# A helical minibinder against a Lysobacter STAS/SEC14 domain

A phenylalanine at the end of a helix, just after a glycine, marked one side of the site on this target, a STAS/SEC14 domain-containing protein from Lysobacter. Nonpolar side chains lay beside it, with charged residues at the margins. All structures and changes in binding described here came from computation, not measurement.

Target sequence: MRSTVKVIPDTDIIELRYAGEIDFAARIAALDDLEHRYQRDGFRRVLVNYTSAWPAEEQPGMAARFLDKLTALQFPRGARIAFLNQPDAHMAASEPVAAGFGYRMRKFRERTEAIAWLLETGP

Starting binder, 91 residues: MKKKKKKKSKKGKKEEKKKLLKEIKWAKEDYKESVKRILKSFEEALKEAVEEGDEEEFKFAISKYGALFLYAYILFKYMVKRVLKKLKKLN

Computed backbone of the complex, before any changes:
Amino acid sequence: MRSTVKVIPDTDIIELRYAGEIDFAARIAALDDLEHRYQRDGFRRVLVNYTSAWPAEEQPGMAARFLDKLTALQFPRGARIAFLNQPDAHMAASEPVAAGFGYRMRKFRERTEAIAWLLETGP
Amino acid sequence: MKKKKKKKSKKGKKEEKKKLLKEIKWAKEDYKESVKRILKSFEEALKEAVEEGDEEEFKFAISKYGALFLYAYILFKYMVKRVLKKLKKLN
């Protein structure tokens, strides 16, 4: 299980990059890392990159812990979240949660398109 | 004799089915715990919005926790579908 959190050079986009086997534990750890490294007000443009990731077996209790993490999540309302190359086998339910939190979410298969959308200004 | 092979195959499948039943129980307990926690947090959010007279935060809580209830059920279905996939392998 591996993830990295970095700002894309010359932008204010935070890239959360997954690599390898990804389960709920990996997602919780990635969100923890994000919150440790960056102030909450700065999470307005997020790229979640699944290009090198695939789903793993889940462990008992982890879905509840993941939902606890999402409940506590405090990204700014209106934040844009782009998903790059998310495999069909991952949970497809991220959009309803994003919309309920006031976030904008879109899925992409091209990195440049995802970045362009994240950098759009205005409503 | 083929008796030994049948006994091992039946025993192996029976043990795997026990694992699948345990996974269903885990999925159920995970869902129950999720709903319990979401309800508690939802009530706290609504109470705070009322105490502050904050109509917009009240509406936001409805939207956020509605999405969380939906996602909890979707995750439960996901875990159950994984069990179905494993059951198909036994057949």

The binder met the target with two helices. Each round made several replacements in the binder and was compared with the baseline, the best design up to that point.

## The nonpolar centre and its charged rim

Round 1 introduced Ala67Val, Tyr71Phe and Arg82Tyr, and predicted affinity decreased sharply. No reliable complex emerged, so only the old contacts offered clues. Binder Tyr71 had rested against target Phe66, Leu67, Leu70, Ala93 and Val97, Ala67 had grazed target Gly100, and Arg82 had formed a salt bridge with target Glu57. Added bulk, a missing hydroxyl or the lost charge could each have mattered.

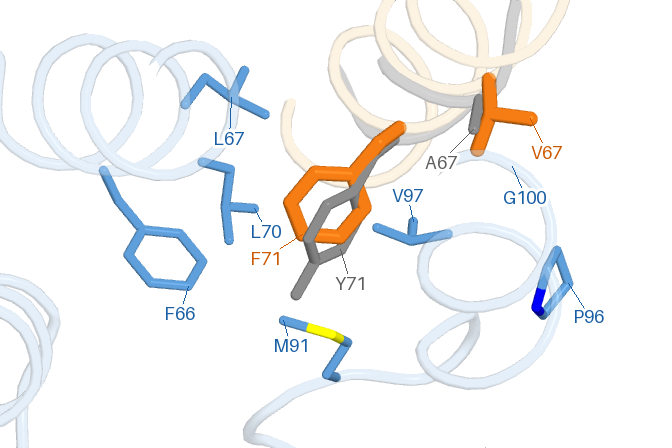
Tyr71Phe and Ala67Val near target Phe66, Leu67, Leu70 and Val97, with old side chains gray, new ones orange and target residues blue. Dashes in these pictures mark polar contacts in a single prediction; only those that persist from model to model count as bonds in the text.

Round 2, with Arg37Tyr, Lys64Tyr and Tyr78Asn, gave a poorer predicted binder. Tyr37 still touched target Asp68 but could not reproduce arginine's salt bridge. Tyr64 exchanged a hydrogen bond to the target's Thr71 backbone for bonds to its Leu70 and Leu73 backbone, and the small Asn78 no longer covered target Met91. The binder's salt bridges to target Glu57 also disappeared.

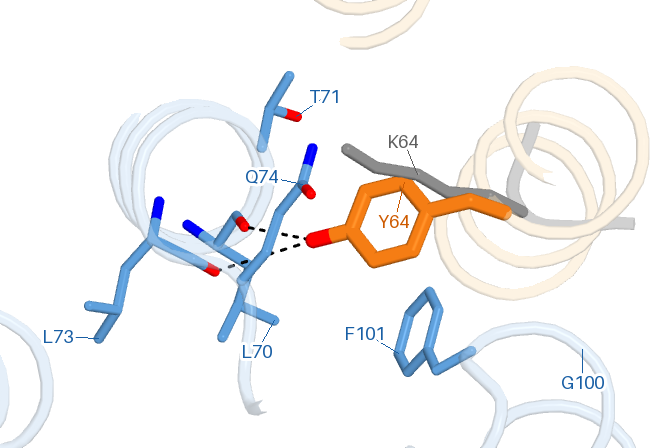
Lys64Tyr beside target Leu70, Thr71, Leu73 and Phe101.

In round 3, Asp30Glu, Arg37Gln and Leu75Thr were predicted to weaken binding greatly. Glu30 still hydrogen-bonded to the target backbone, but neutral Gln37 lost the salt bridge with target Asp68. Thr75, smaller and more polar than leucine, kept target Phe24 and lost Leu67. Both charge pairing and nonpolar burial probably suffered.

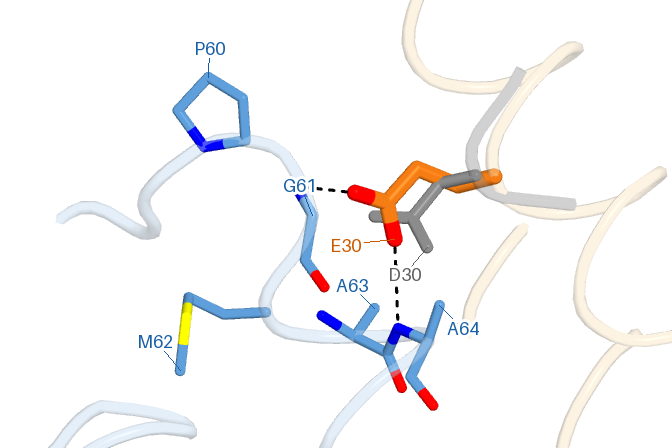
Asp30Glu beside target Gly61, Ala63 and Ala64.

Ser34Leu, Lys64Asn and Leu68His ranked far lower in round 4, and the model could not place the binder with confidence. Ser34 had sat against target Ala64, perhaps with little room for leucine. Binder Lys64 and Leu68 had both lain against target Thr71 and Phe101, which may favor their hydrocarbon portions over asparagine and histidine.

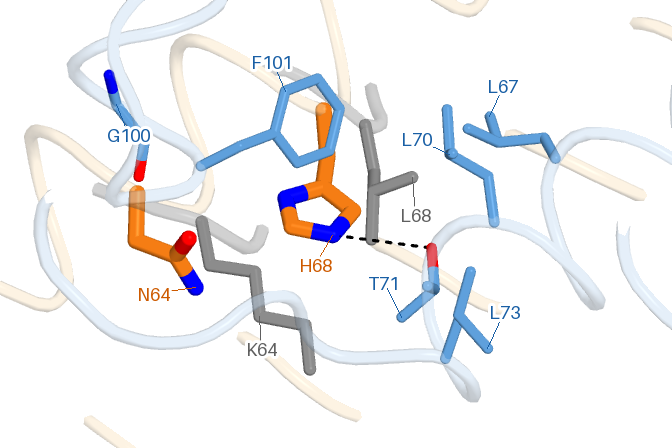
Leu68His and Lys64Asn near target Thr71, Gly100 and Phe101.

The predicted effect of Lys64Leu, Tyr71Asp and Arg82Lys in round 5 was strongly negative, again without a dependable complex. Lys82 preserved a positive charge, but Leu64 had no side-chain hydrogen-bond donor, and Asp71 substituted a carboxylate for a ring in nonpolar surroundings. Burying charge is costly, which made Asp71 a plausible, unproven cause.

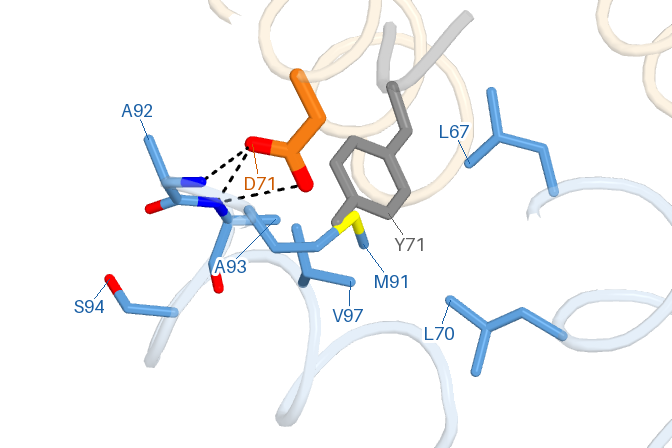
Tyr71Asp among target Leu67, Leu70, Ala93 and Val97.

## The periphery and the patch around target Phe24

Round 6 tested Val50Ile, Glu51Lys and Ile62Val, and predicted affinity was essentially unchanged. None of these positions touched the target consistently, before or after. Binder Ala67 and Leu70 gained some packing elsewhere, without evident benefit, and the starting design remained the baseline.

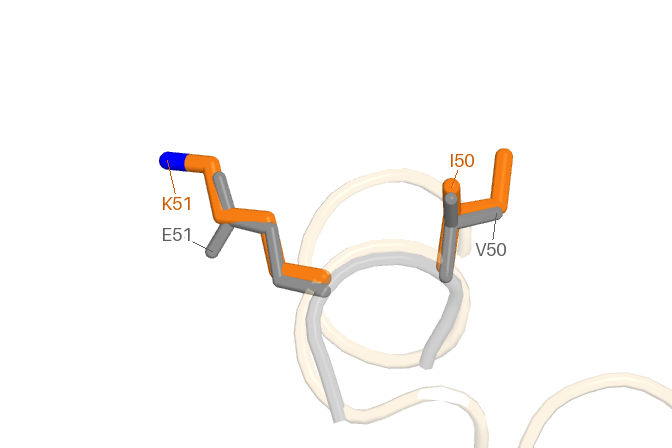
Val50Ile and Glu51Lys, with no target residue near enough to draw.

With Glu23Tyr, Leu75Ile and Met79Gln in round 7, predicted affinity increased. Ile75 kept leucine's contacts with target Phe24 and Leu67 and also reached Met91. Position 23 made no lasting contact as either residue, while Gln79 gave up methionine's contact with target Glu58. Hydrogen bonds appeared from binder Asp30 to the target's Ala63 backbone and from binder Tyr71 to target Arg27. Isoleucine may have fitted the patch better, though its contribution was not isolated. All three replacements entered the baseline.

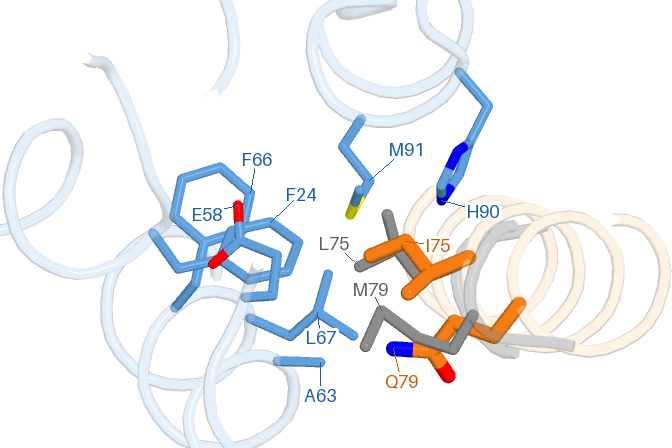
Leu75Ile and Met79Gln near target Phe24, Glu58, Leu67 and Met91.

Round 8 combined Arg37Gln, Ala67Asp and Ile74Ala and yielded a much poorer predicted binder, with no trustworthy placement. Gln37 removed the charge that had paired with target Asp68. Asp67 put a carboxylate where alanine had skimmed target Pro96, Val97 and Gly100, none of them charged. Ile74 had only brushed target Pro96.

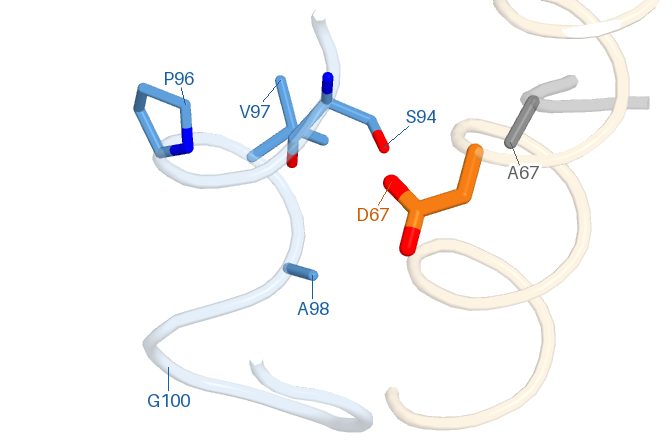
Ala67Asp beside target Pro96, Val97 and Gly100.

Met1Ser, Lys32Glu and Glu43Lys ranked higher in round 9. None had a persistent target contact in either form, so the contacts did not explain the gain. Moving charges along the first helix might have affected the binder's own fold. All three were carried forward.

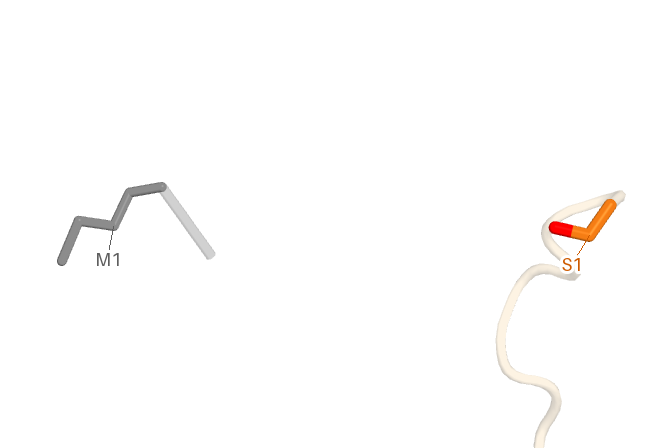
Met1Ser, with the old binder overlaid on the new pose and no target residue near enough to draw.

## The second helix, from target Phe101 to Met91

In round 10, Lys64Tyr, Leu68Gln and Tyr78Val caused a large decrease in predicted affinity. Tyr64 kept target Phe101 but lost Thr71 and the hydrogen bonds to the target backbone. Gln68 touched the same residues as leucine, though with a polar amide, and Val78 stayed on target Met91 while trading Ala89 for His90. Binder Phe60 and Tyr65 lost their contacts with target Phe101 and Thr71, respectively, suggesting that this whole region had loosened.

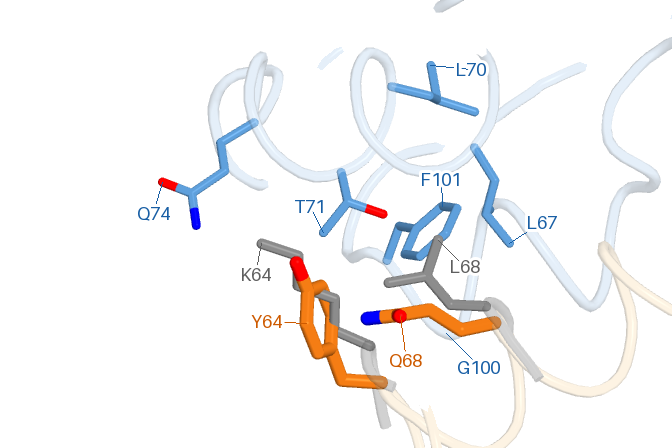
Lys64Tyr and Leu68Gln near target Thr71, Gly100 and Phe101.

The predicted effect was negative for round 11's Tyr65His, Tyr71Leu and Val83Ser. In this baseline, binder Tyr71 both filled the nonpolar centre and hydrogen-bonded to the backbone of target Met91 and Ala93. Leucine retained only target Leu67 and Val97, suggesting that hydrophobicity alone could not replace a large ring with a polar tip. His65 also lost target Thr71, while position 83 stayed out of contact.

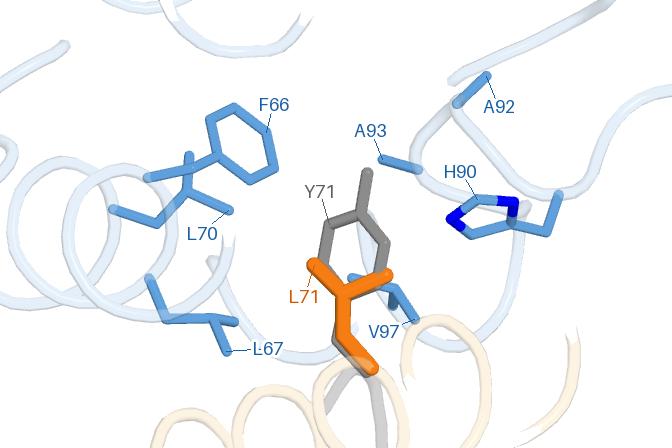
Tyr71Leu among target Phe66, Leu67, Leu70, Ala93 and Val97.

Ser9Thr, Lys19Arg and Ile74Asn, in round 12, were predicted to weaken binding. Position 9 remained off the interface, and Arg19 gained a salt bridge with target Glu57. Asn74, however, lost isoleucine's light contact with target Ser94 and Val97. Binder Leu70 also left target Val97, and binder Tyr71 lost its bond to the target's Met91 backbone. These central losses may have outweighed the new ion pair.

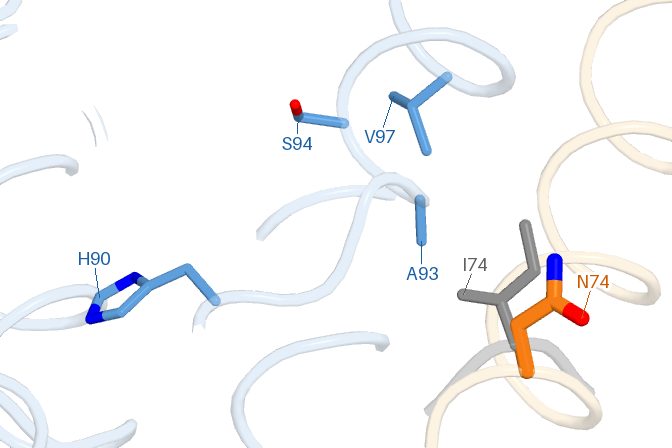
Ile74Asn near target Ala93, Ser94 and Val97.

## Contacts near target Gly61 and Gly100

Round 13 brought Trp26Tyr, Asp30Tyr and Lys64Gln, and the design ranked much lower. Tyr26 preserved the contact with target Pro60. Tyr30 lost aspartate's hydrogen bonds to the backbone of target Ala63 and Ala64, near the start of a helix, where free amide groups often welcome a carboxylate. Gln64 kept target Gly100 and Phe101 but lost Thr71. New contacts from binder Tyr23 to target Glu58 and Pro60 did not compensate.

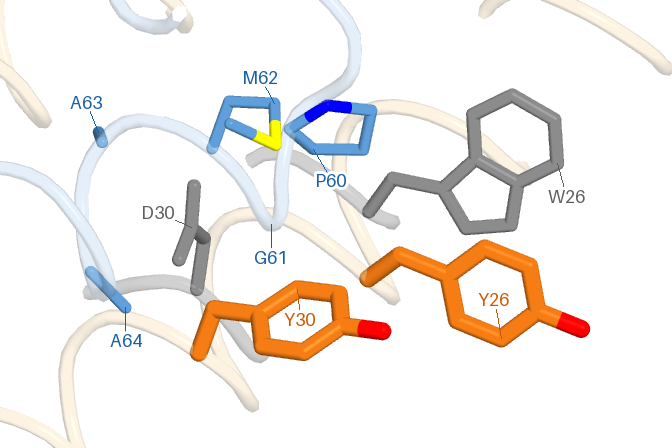
Asp30Tyr and Trp26Tyr beside target Pro60, Gly61, Ala63 and Ala64.

Predicted affinity decreased steeply with Tyr71Met, Ala72Glu and Lys86Glu in round 14, and no convincing complex was found. Methionine lacked tyrosine's ring and hydroxyl. Glu72 added charge where alanine had grazed target Leu67, and Glu86 risked repelling target Glu57. Their effects could not be separated.

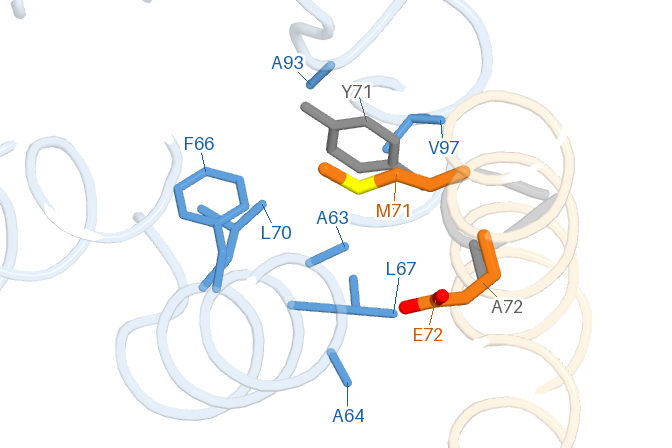
Tyr71Met and Ala72Glu near target Phe66, Leu67, Leu70 and Val97.

Round 15, carrying Asp30Asn, Phe60Arg and Leu70Met, produced a far poorer predicted binder. Asn30 lost aspartate's backbone hydrogen bonds despite its similar size, hinting that charge mattered there. Arg60 lost target Phe101 and placed a like charge beside target Arg77, whose salt bridge with binder Glu57 disappeared. So did the bond from binder Ser63 to the target's Gly100 backbone. Met70 still touched target Val97.

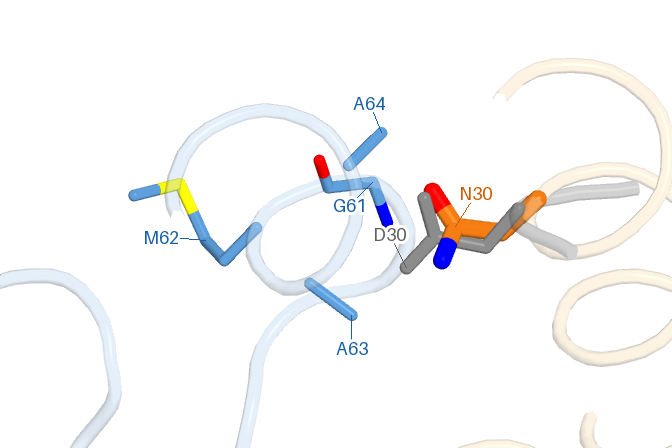
Asp30Asn beside target Gly61, Ala63 and Ala64.

For Ala67Lys, Leu68Met and Lys86Glu in round 16, the predicted effect was severely negative, and the binder's position was uncertain. Binder Ala67 had fitted against target Val97 and Gly100, probably leaving little room for lysine. Met68 kept leucine's nonpolar character but changed its shape, and Glu86 again reversed a charge near target Glu57.

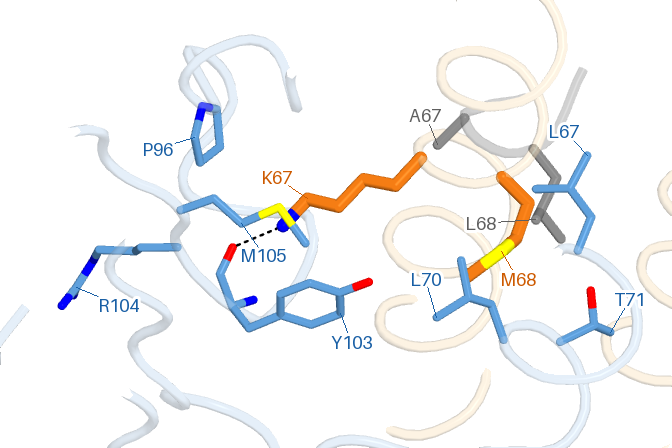
Ala67Lys and Leu68Met near target Leu67, Leu70, Thr71 and Pro96.

## What the target favored

The best design was that of round 9, combining Met1Ser, Glu23Tyr, Lys32Glu, Glu43Lys, Leu75Ile and Met79Gln. It ranked far higher than the start and had a confidently modelled interface.

Final binder: SKKKKKKKSKKGKKEEKKKLLKYIKWAKEDYEESVKRILKSFKEALKEAVEEGDEEEFKFAISKYGALFLYAYIIFKYQVKRVLKKLKKLN

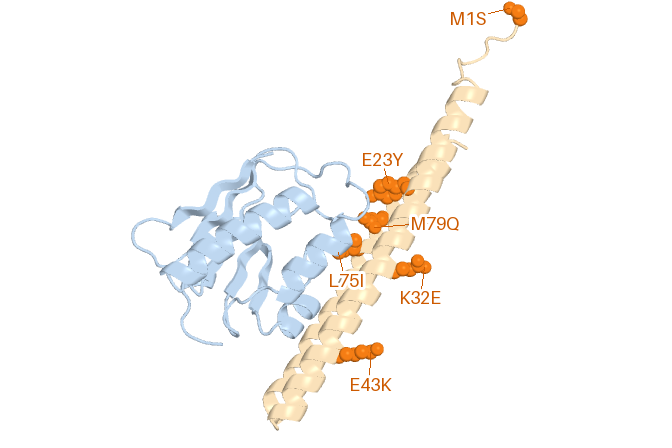
The final complex, with the target pale blue, the binder pale orange and side chains that differ from the start as orange spheres.

Because replacements came in groups, the preference at each position remained an inference. At the centre, the predictions favored binder Tyr71, with its ring against target Phe66, Leu67, Leu70 and Val97 and its hydroxyl available to the backbone. Around it they favored nonpolar Ile75 against target Phe24, Leu67 and Met91, aromatic Tyr78 over target Met91, and small Ala67 against target Val97 and Gly100. Target Phe101 was best served by binder Phe60, Leu68 and the long Lys64, which also bonded to the target's Thr71 backbone.

At the rim, the predictions favored binder Asp30 at the backbone of target Ala63 and Ala64, binder Arg37 opposite target Asp68, and binder Glu57 opposite target Arg77. They argued against bulk at binder position 67, charged or small polar groups on the nonpolar centre, the loss of binder Tyr71 or Lys64, and like charges facing target Arg77 or Glu57.